# Computed Minibinder Variants Against Bacterial Transketolase

The target is the N-terminal section of transketolase from bacteria, and the binder is an 86-residue minibinder.

Target sequence: MADKKLVKKLDKDALEIRLKLLKLCEQTLIHVGGDLSVADLMTVIWQYAIRYDIKNPHWEERDRFILSKGHASAVTSFCQAMKGCYTYDEIYREYCTDNGRFAMHSCNLLNPYVDVSTGSLGHGLPVATGIAQGLRLKGNLQSRVYVVMGDGELNEGTMWEAVAVARQYKLGNIVGFVDCNHMSFDGRSKDVLDMGNLADKFRLYGWHAIEADGHDIGALIDVLDELPGPESKVPVVIVADTIKGRGVGFMENSAAWHAGKIDCESRKKAEQELIAAFEQKWGGQ

Starting binder sequence: SIMEELKKFMDKFKEEFRRAIKEGDIEELKELLKKALDTILMLILELTKNAKNEEDYDALIYLSKKFGKGAAYLDFLEDIDERRNQ

All structures and binding effects reported here are computational predictions; no experimental measurements were used.

## 1. L to S at position 60

The effect of L to S at position 60 on binding is predicted to be negative. In the starting design, L60 sits in the binder's helix 3 and packs against G130 of the target. S60 keeps only a marginal contact there. Serine is smaller and more polar, so it probably fills this nonpolar contact less well. The starting design remains the best design so far.

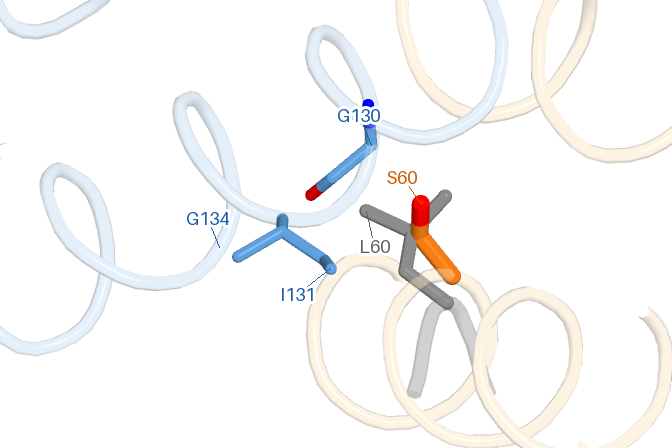
Close-up of L to S at position 60, with the old side chain in gray, the new one in orange, and target residues G130, I131 and G134 in blue. These views use one predicted model apiece and draw its polar contacts as dashes; the text counts only contacts that most of the models share.

## 2. A to M at position 71

The binder bearing A to M at position 71 is predicted to stick to the target worse than the best design so far, which stays in place. The small A71, in helix 3, packs on target T118. With methionine, the model no longer places the residue reliably, so the contacts cannot settle the cause. One plausible reading is that the longer side chain is too bulky for a site that alanine fits.

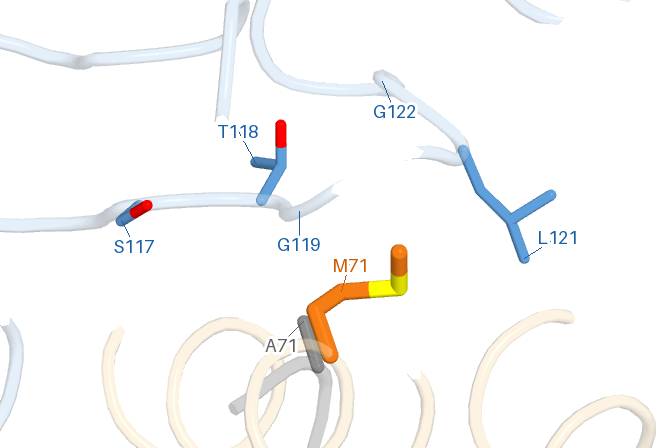
Close-up of A to M at position 71, near target residues S117, T118, G119, L121 and G122.

## 3. I to L at position 44 and F to M at position 67

All told, the variant with I to L at position 44 and F to M at position 67 is predicted to bind the target much more weakly. In the best design so far, I44 in helix 2 lightly touches target P126, V127 and G130, while F67 in helix 3 packs on target T118 and V127. Neither replacement has a dependable modelled position. Losing the aromatic ring of F67 may matter, but the two mutations are not separated. The candidate is not carried forward.

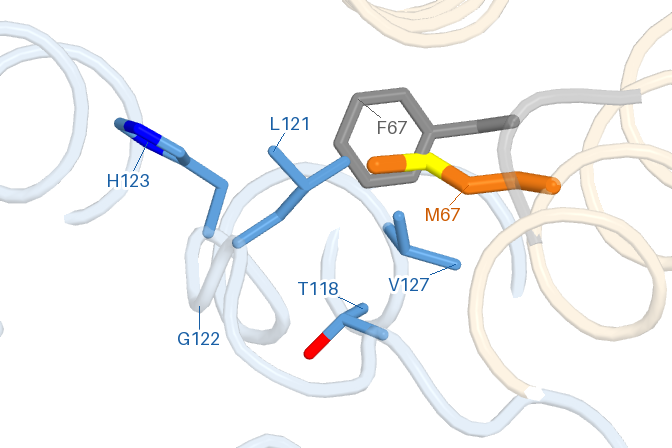
Close-up of F to M at position 67, near target residues T118, L121, G122, H123 and V127.

## 4. D to Q at position 56 and F to M at position 76

Following D to Q at position 56 and F to M at position 76, the complex with the target is predicted to be about equally stable. Both residues lie in helix 3. D56 makes only slight contact with target L137, and F76 packs on target F102; neither Q56 nor M76 holds a steady contact. Binder A71 gains packing on target L121, which may offset part of the loss. With no clear gain, the best design so far is unchanged.

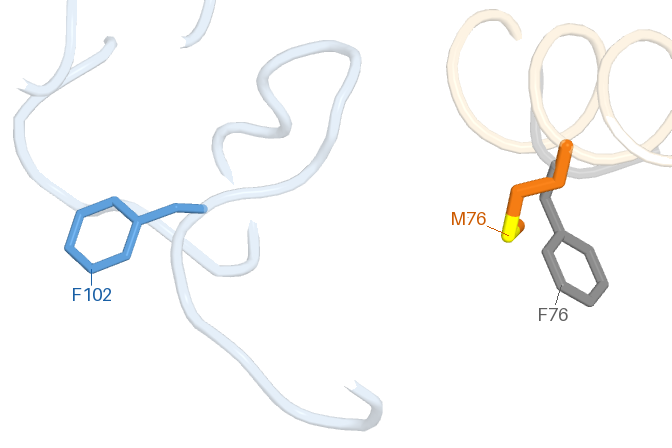
Close-up of F to M at position 76, near target residue F102.

## 5. F to M at position 67 and F to K at position 76

There is reason to expect that F to M at position 67, combined with F to K at position 76, makes binding to the target much weaker. The original phenylalanines pack on target T118 and V127 (F67) and on target F102 (F76). The model is unsure where either new side chain goes. Replacing two aromatic residues, one of them with a charged lysine, plausibly costs nonpolar contact, though the share of each is unknown. The best design so far stands.

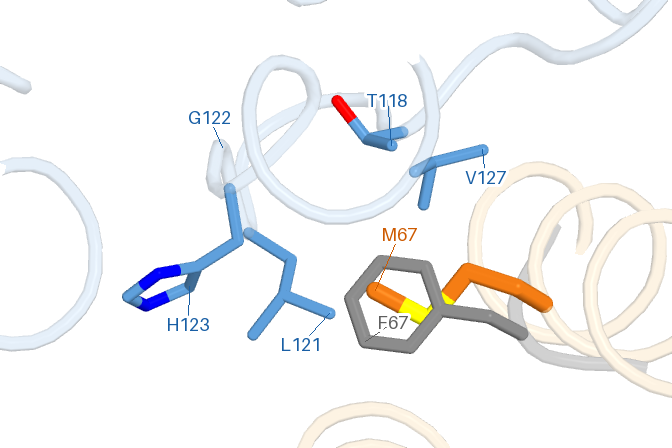
Close-up of F to M at position 67, near target residues T118, L121, G122, H123 and V127.

## 6. L to K at position 60 and E to A at position 82

The effect of L to K at position 60 and E to A at position 82 on binding is predicted to be strongly negative. L60 packs on target G130, and E82, also in helix 3, makes a slight contact with target R101. Neither new residue is placed with confidence. A charged lysine probably suits the nonpolar contact at position 60 poorly, but the contribution of E82 cannot be separated. The candidate is set aside.

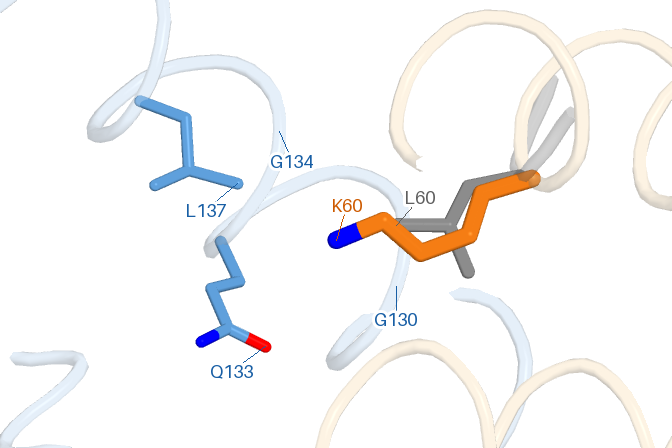
Close-up of L to K at position 60, near target residues G130, Q133, G134 and L137.

## 7. S to M at position 64 and Y to V at position 73

The binder bearing S to M at position 64 and Y to V at position 73 is predicted to stick to the target worse than the best design so far, which is retained. S64, in helix 3, packs on target I131; M64 keeps that contact and adds target V127. Binder T48 also gains packing on target T129. Position 73 has no steady target contact before or after. The contacts therefore do not explain the decline.

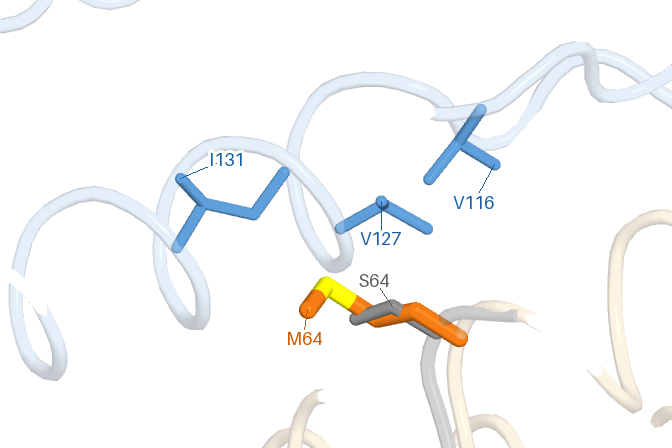
Close-up of S to M at position 64, near target residues V116, V127 and I131.

## 8. T to H at position 48 and A to V at position 72

All told, the variant with T to H at position 48 and A to V at position 72 is predicted to bind the target more weakly. T48, in helix 2, packs on target Q133 and V165, and its backbone hydrogen-bonds to Q133. H48 packs on target T129 and V165 but loses both links to Q133. V72 gains packing on target S117, and binder D58 forms a salt bridge with target K138. Meanwhile, binder L45 loses target E161 and A162, and K49 loses target Y169. These losses may outweigh the gains. The best design so far is unchanged.

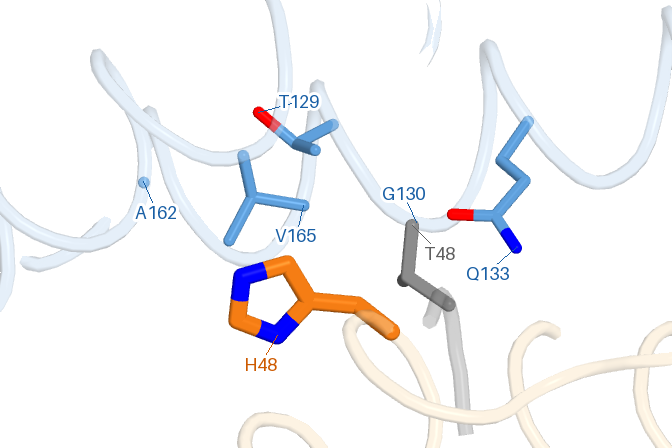
Close-up of T to H at position 48, near target residues T129, G130, Q133, A162 and V165.

## 9. L to Y at position 74

Following L to Y at position 74, the complex with the target is predicted to be more stable, and this candidate becomes the best design so far. Both L74 and Y74, in helix 3, pack on target L121. The nearby binder residue L37 loses its own packing on L121. Tyrosine's larger aromatic side chain may cover L121 better, and here the mutation stands alone, so the predicted gain belongs to it.

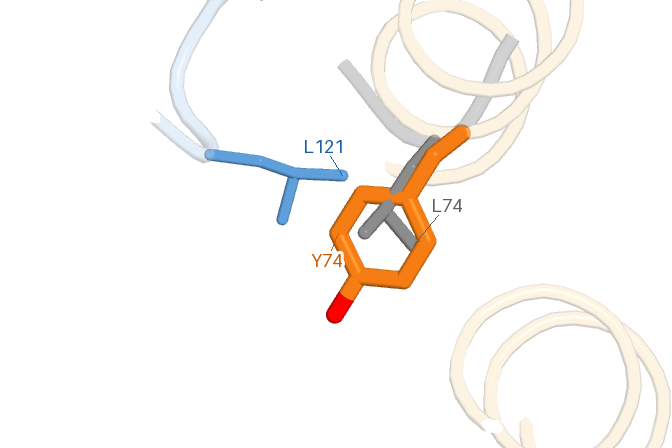
Close-up of L to Y at position 74, near target residue L121.

## 10. I to E at position 21 and T to V at position 48

There is reason to expect that I to E at position 21 and T to V at position 48 make binding to the target neither appreciably stronger nor weaker. Position 21, in helix 1, has no steady target contact with either residue. V48 keeps the backbone hydrogen bond to target Q133 and the packing on Q133 and V165, and adds target T129 and Y169. However, binder K49 loses its salt bridge with target E161 and its packing on V165. Gains and losses may roughly cancel. The Y74 design remains the best design so far.

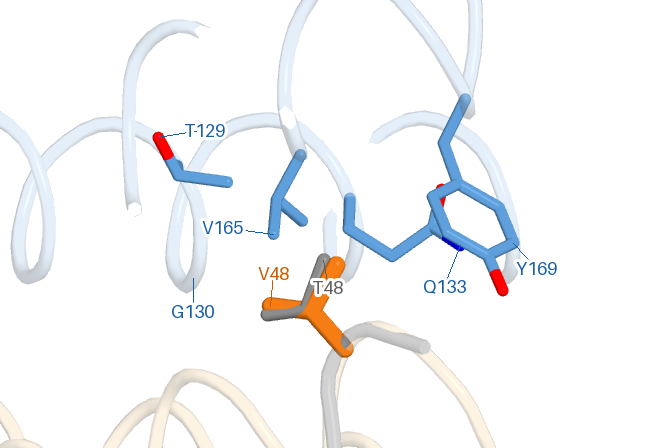
Close-up of T to V at position 48, near target residues T129, G130, Q133, V165 and Y169.

## 11. K to Y at position 49

The effect of K to Y at position 49 on binding is predicted to be strongly negative. K49, in helix 2, forms a salt bridge with target E161 and packs on target V165 and Y169. Y49 keeps the packing and backbone hydrogen bond to Y169 but loses the other two contacts. Candidate 10 loses those same two without a clear predicted penalty, so their absence alone does not explain the size of this drop. The best design so far stays.

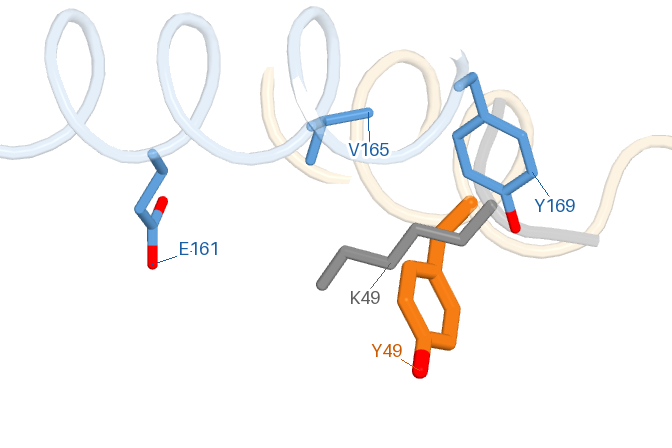
Close-up of K to Y at position 49, near target residues E161, V165 and Y169.

## 12. L to G at position 37 and I to M at position 61

The binder bearing L to G at position 37 and I to M at position 61 is predicted to stick to the target better than the best design so far, and it takes that place. L37, in helix 2, has only a slight contact with target L121, which G37 gives up. In helix 3, I61 lightly touches target I131, whereas M61 packs on it. Binder F67 and A71 also gain packing on L121. Methionine's longer nonpolar side chain may help, but the mutations are not tested apart.

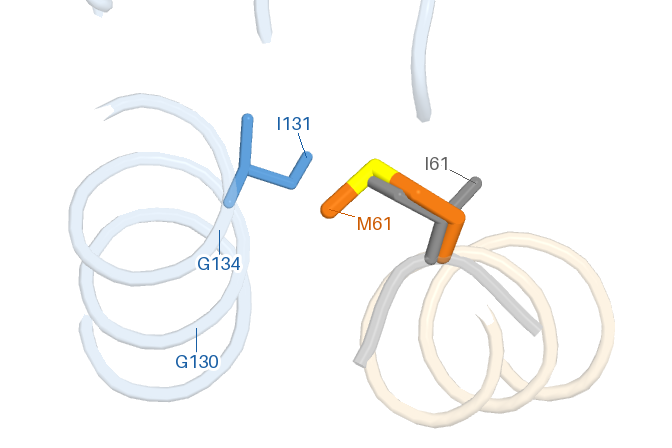
Close-up of I to M at position 61, near target residues G130, I131 and G134.

## 13. K to A at position 34 and A to N at position 71

All told, the variant with K to A at position 34 and A to N at position 71 is predicted to bind the target much more weakly. K34, in helix 2, makes slight contact with target L121, and A34 makes none that lasts. N71 keeps A71's packing on target T118 and L121 and adds a hydrogen bond to the backbone of T118. Elsewhere, binder I44 loses target V127, S64 loses target I131 and F67 loses target L121. The lost nonpolar packing may outweigh the added polar contact. The candidate is dropped.

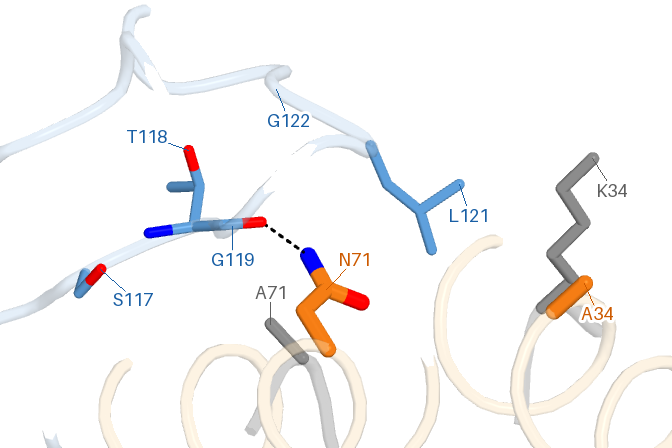
Close-up of K to A at position 34 and A to N at position 71, near target residues S117, T118, G119, L121 and G122.

## 14. T to Y at position 48 and Y to Q at position 57

Following T to Y at position 48 and Y to Q at position 57, the complex with the target is predicted to be much less stable. T48 contacts target Q133 and V165, while Y57, in helix 3, packs on target G134, L137 and K138. The model gives no trustworthy placement for either replacement. Y48 may be too large for its site, and Q57 lacks the aromatic ring, but the effects remain entangled. The best design so far is kept.

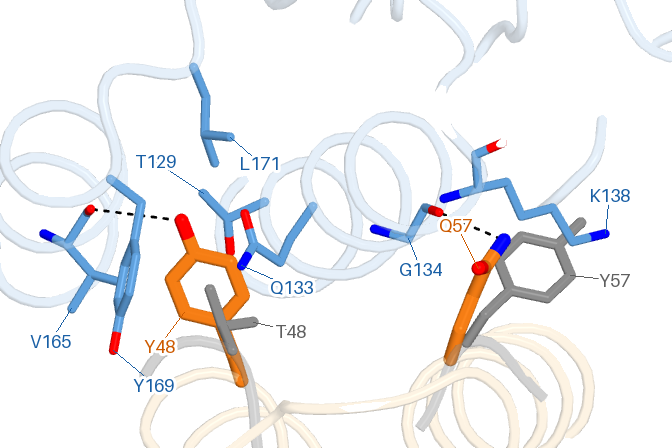
Close-up of T to Y at position 48 and Y to Q at position 57, near target residues T129, Q133, G134, K138, V165, Y169 and L171.

## 15. F to E at position 67

There is reason to expect that F to E at position 67 makes binding to the target much weaker. F67 packs on target T118, L121 and V127; E67 only grazes all three. Binder S64 also loses its packing on target I131. A negatively charged side chain is probably a poor match for this largely nonpolar patch. The best design so far does not change.

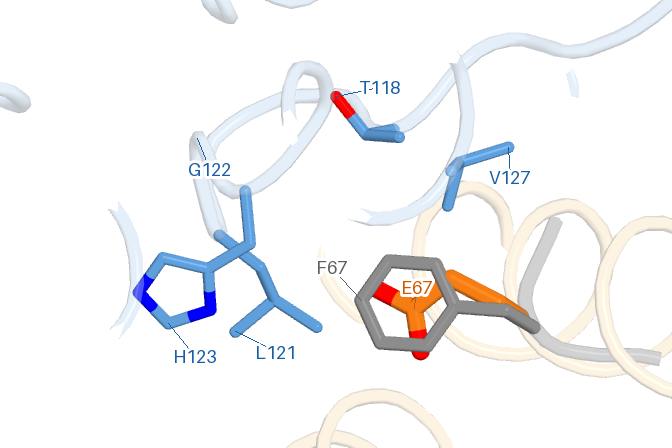
Close-up of F to E at position 67, near target residues T118, L121, G122, H123 and V127.

## 16. M to Y at position 61

The effect of M to Y at position 61 on binding is predicted to be negative. Both residues pack on target I131, and Y61 adds a hydrogen bond to target D115. At the same time, binder I44 loses its packing on target V127, and binder E54 loses its salt bridge with target K138. The new polar contact apparently does not compensate for those losses. M61 is retained in the best design so far.

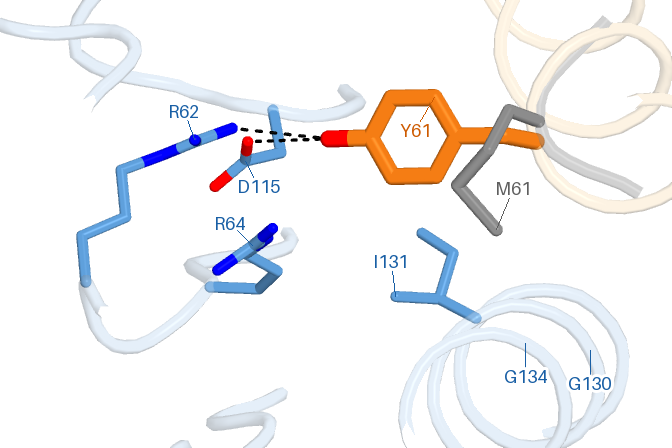
Close-up of M to Y at position 61, near target residues R62, R64, D115, G130, I131 and G134.

## 17. I to E at position 21 and T to V at position 48

The binder bearing I to E at position 21 and T to V at position 48, now added to the design with G37, M61 and Y74, is predicted to stick to the target better than the best design so far, and replaces it. As in candidate 10, position 21 has no steady target contact, while V48 keeps its links to target Q133 and V165 and adds T129 and Y169. Binder K49 loses its salt bridge with target E161 and its backbone hydrogen bond to Y169. The added nonpolar packing may favor V48, but E21 is never tested separately.

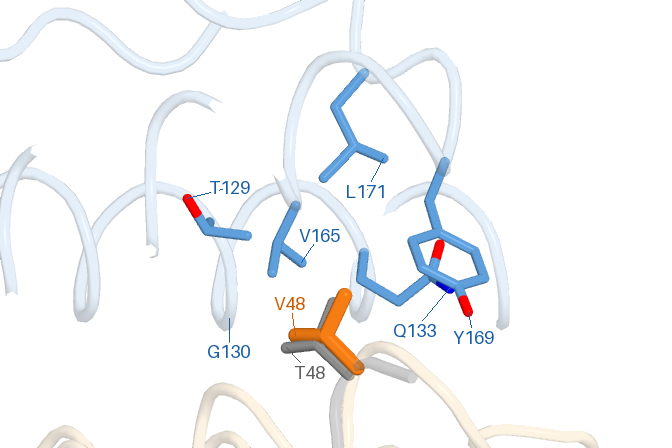
Close-up of T to V at position 48, near target residues T129, G130, Q133, V165, Y169 and L171.

## Final design

The last candidate is the best overall. It carries E21, G37, V48, M61 and Y74, and is predicted to bind far better than the starting design, with a confidently modelled interface.

Final binder sequence: SIMEELKKFMDKFKEEFRRAEKEGDIEELKELLKKAGDTILMLILELVKNAKNEEDYDALMYLSKKFGKGAAYYDFLEDIDERRNQ

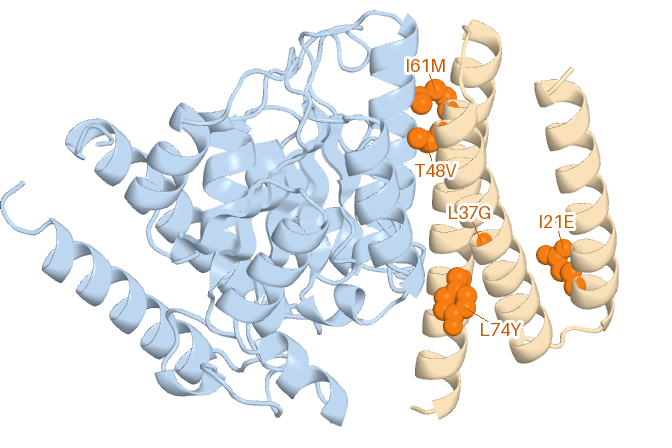
The whole final complex, with the target in pale blue, the binder in pale orange, and side chains that differ from the start shown as orange spheres.

## What this target wants from a binder

The predictions favor a largely nonpolar interface carried by binder helices 2 and 3. Position 67 calls for phenylalanine against target T118, L121 and V127: glutamate alone is predicted to be highly damaging, and methionine appears only in much weaker combinations. Position 60 favors leucine near target G130 over serine, and probably over lysine. Position 74 favors tyrosine against target L121.

Position 61 favors methionine over tyrosine against target I131; its advantage over isoleucine is less certain because G37 arrives with it. Position 71 favors small alanine over methionine, and probably over asparagine. Position 48 appears to suit compact valine, though its benefit depends on the surrounding design and is never separated from E21. Histidine and tyrosine fare worse there, each alongside another mutation.

Lysine is preferred to tyrosine at position 49, yet its salt bridge with target E161 is absent from the final design and so does not seem essential. Position 76 is less clear: methionine is tolerated in one pair, while lysine appears only in a much weaker one. Overall, the predictions advise against putting charge into the nonpolar patches, enlarging position 71, or counting a new contact as a gain without checking what is lost around it.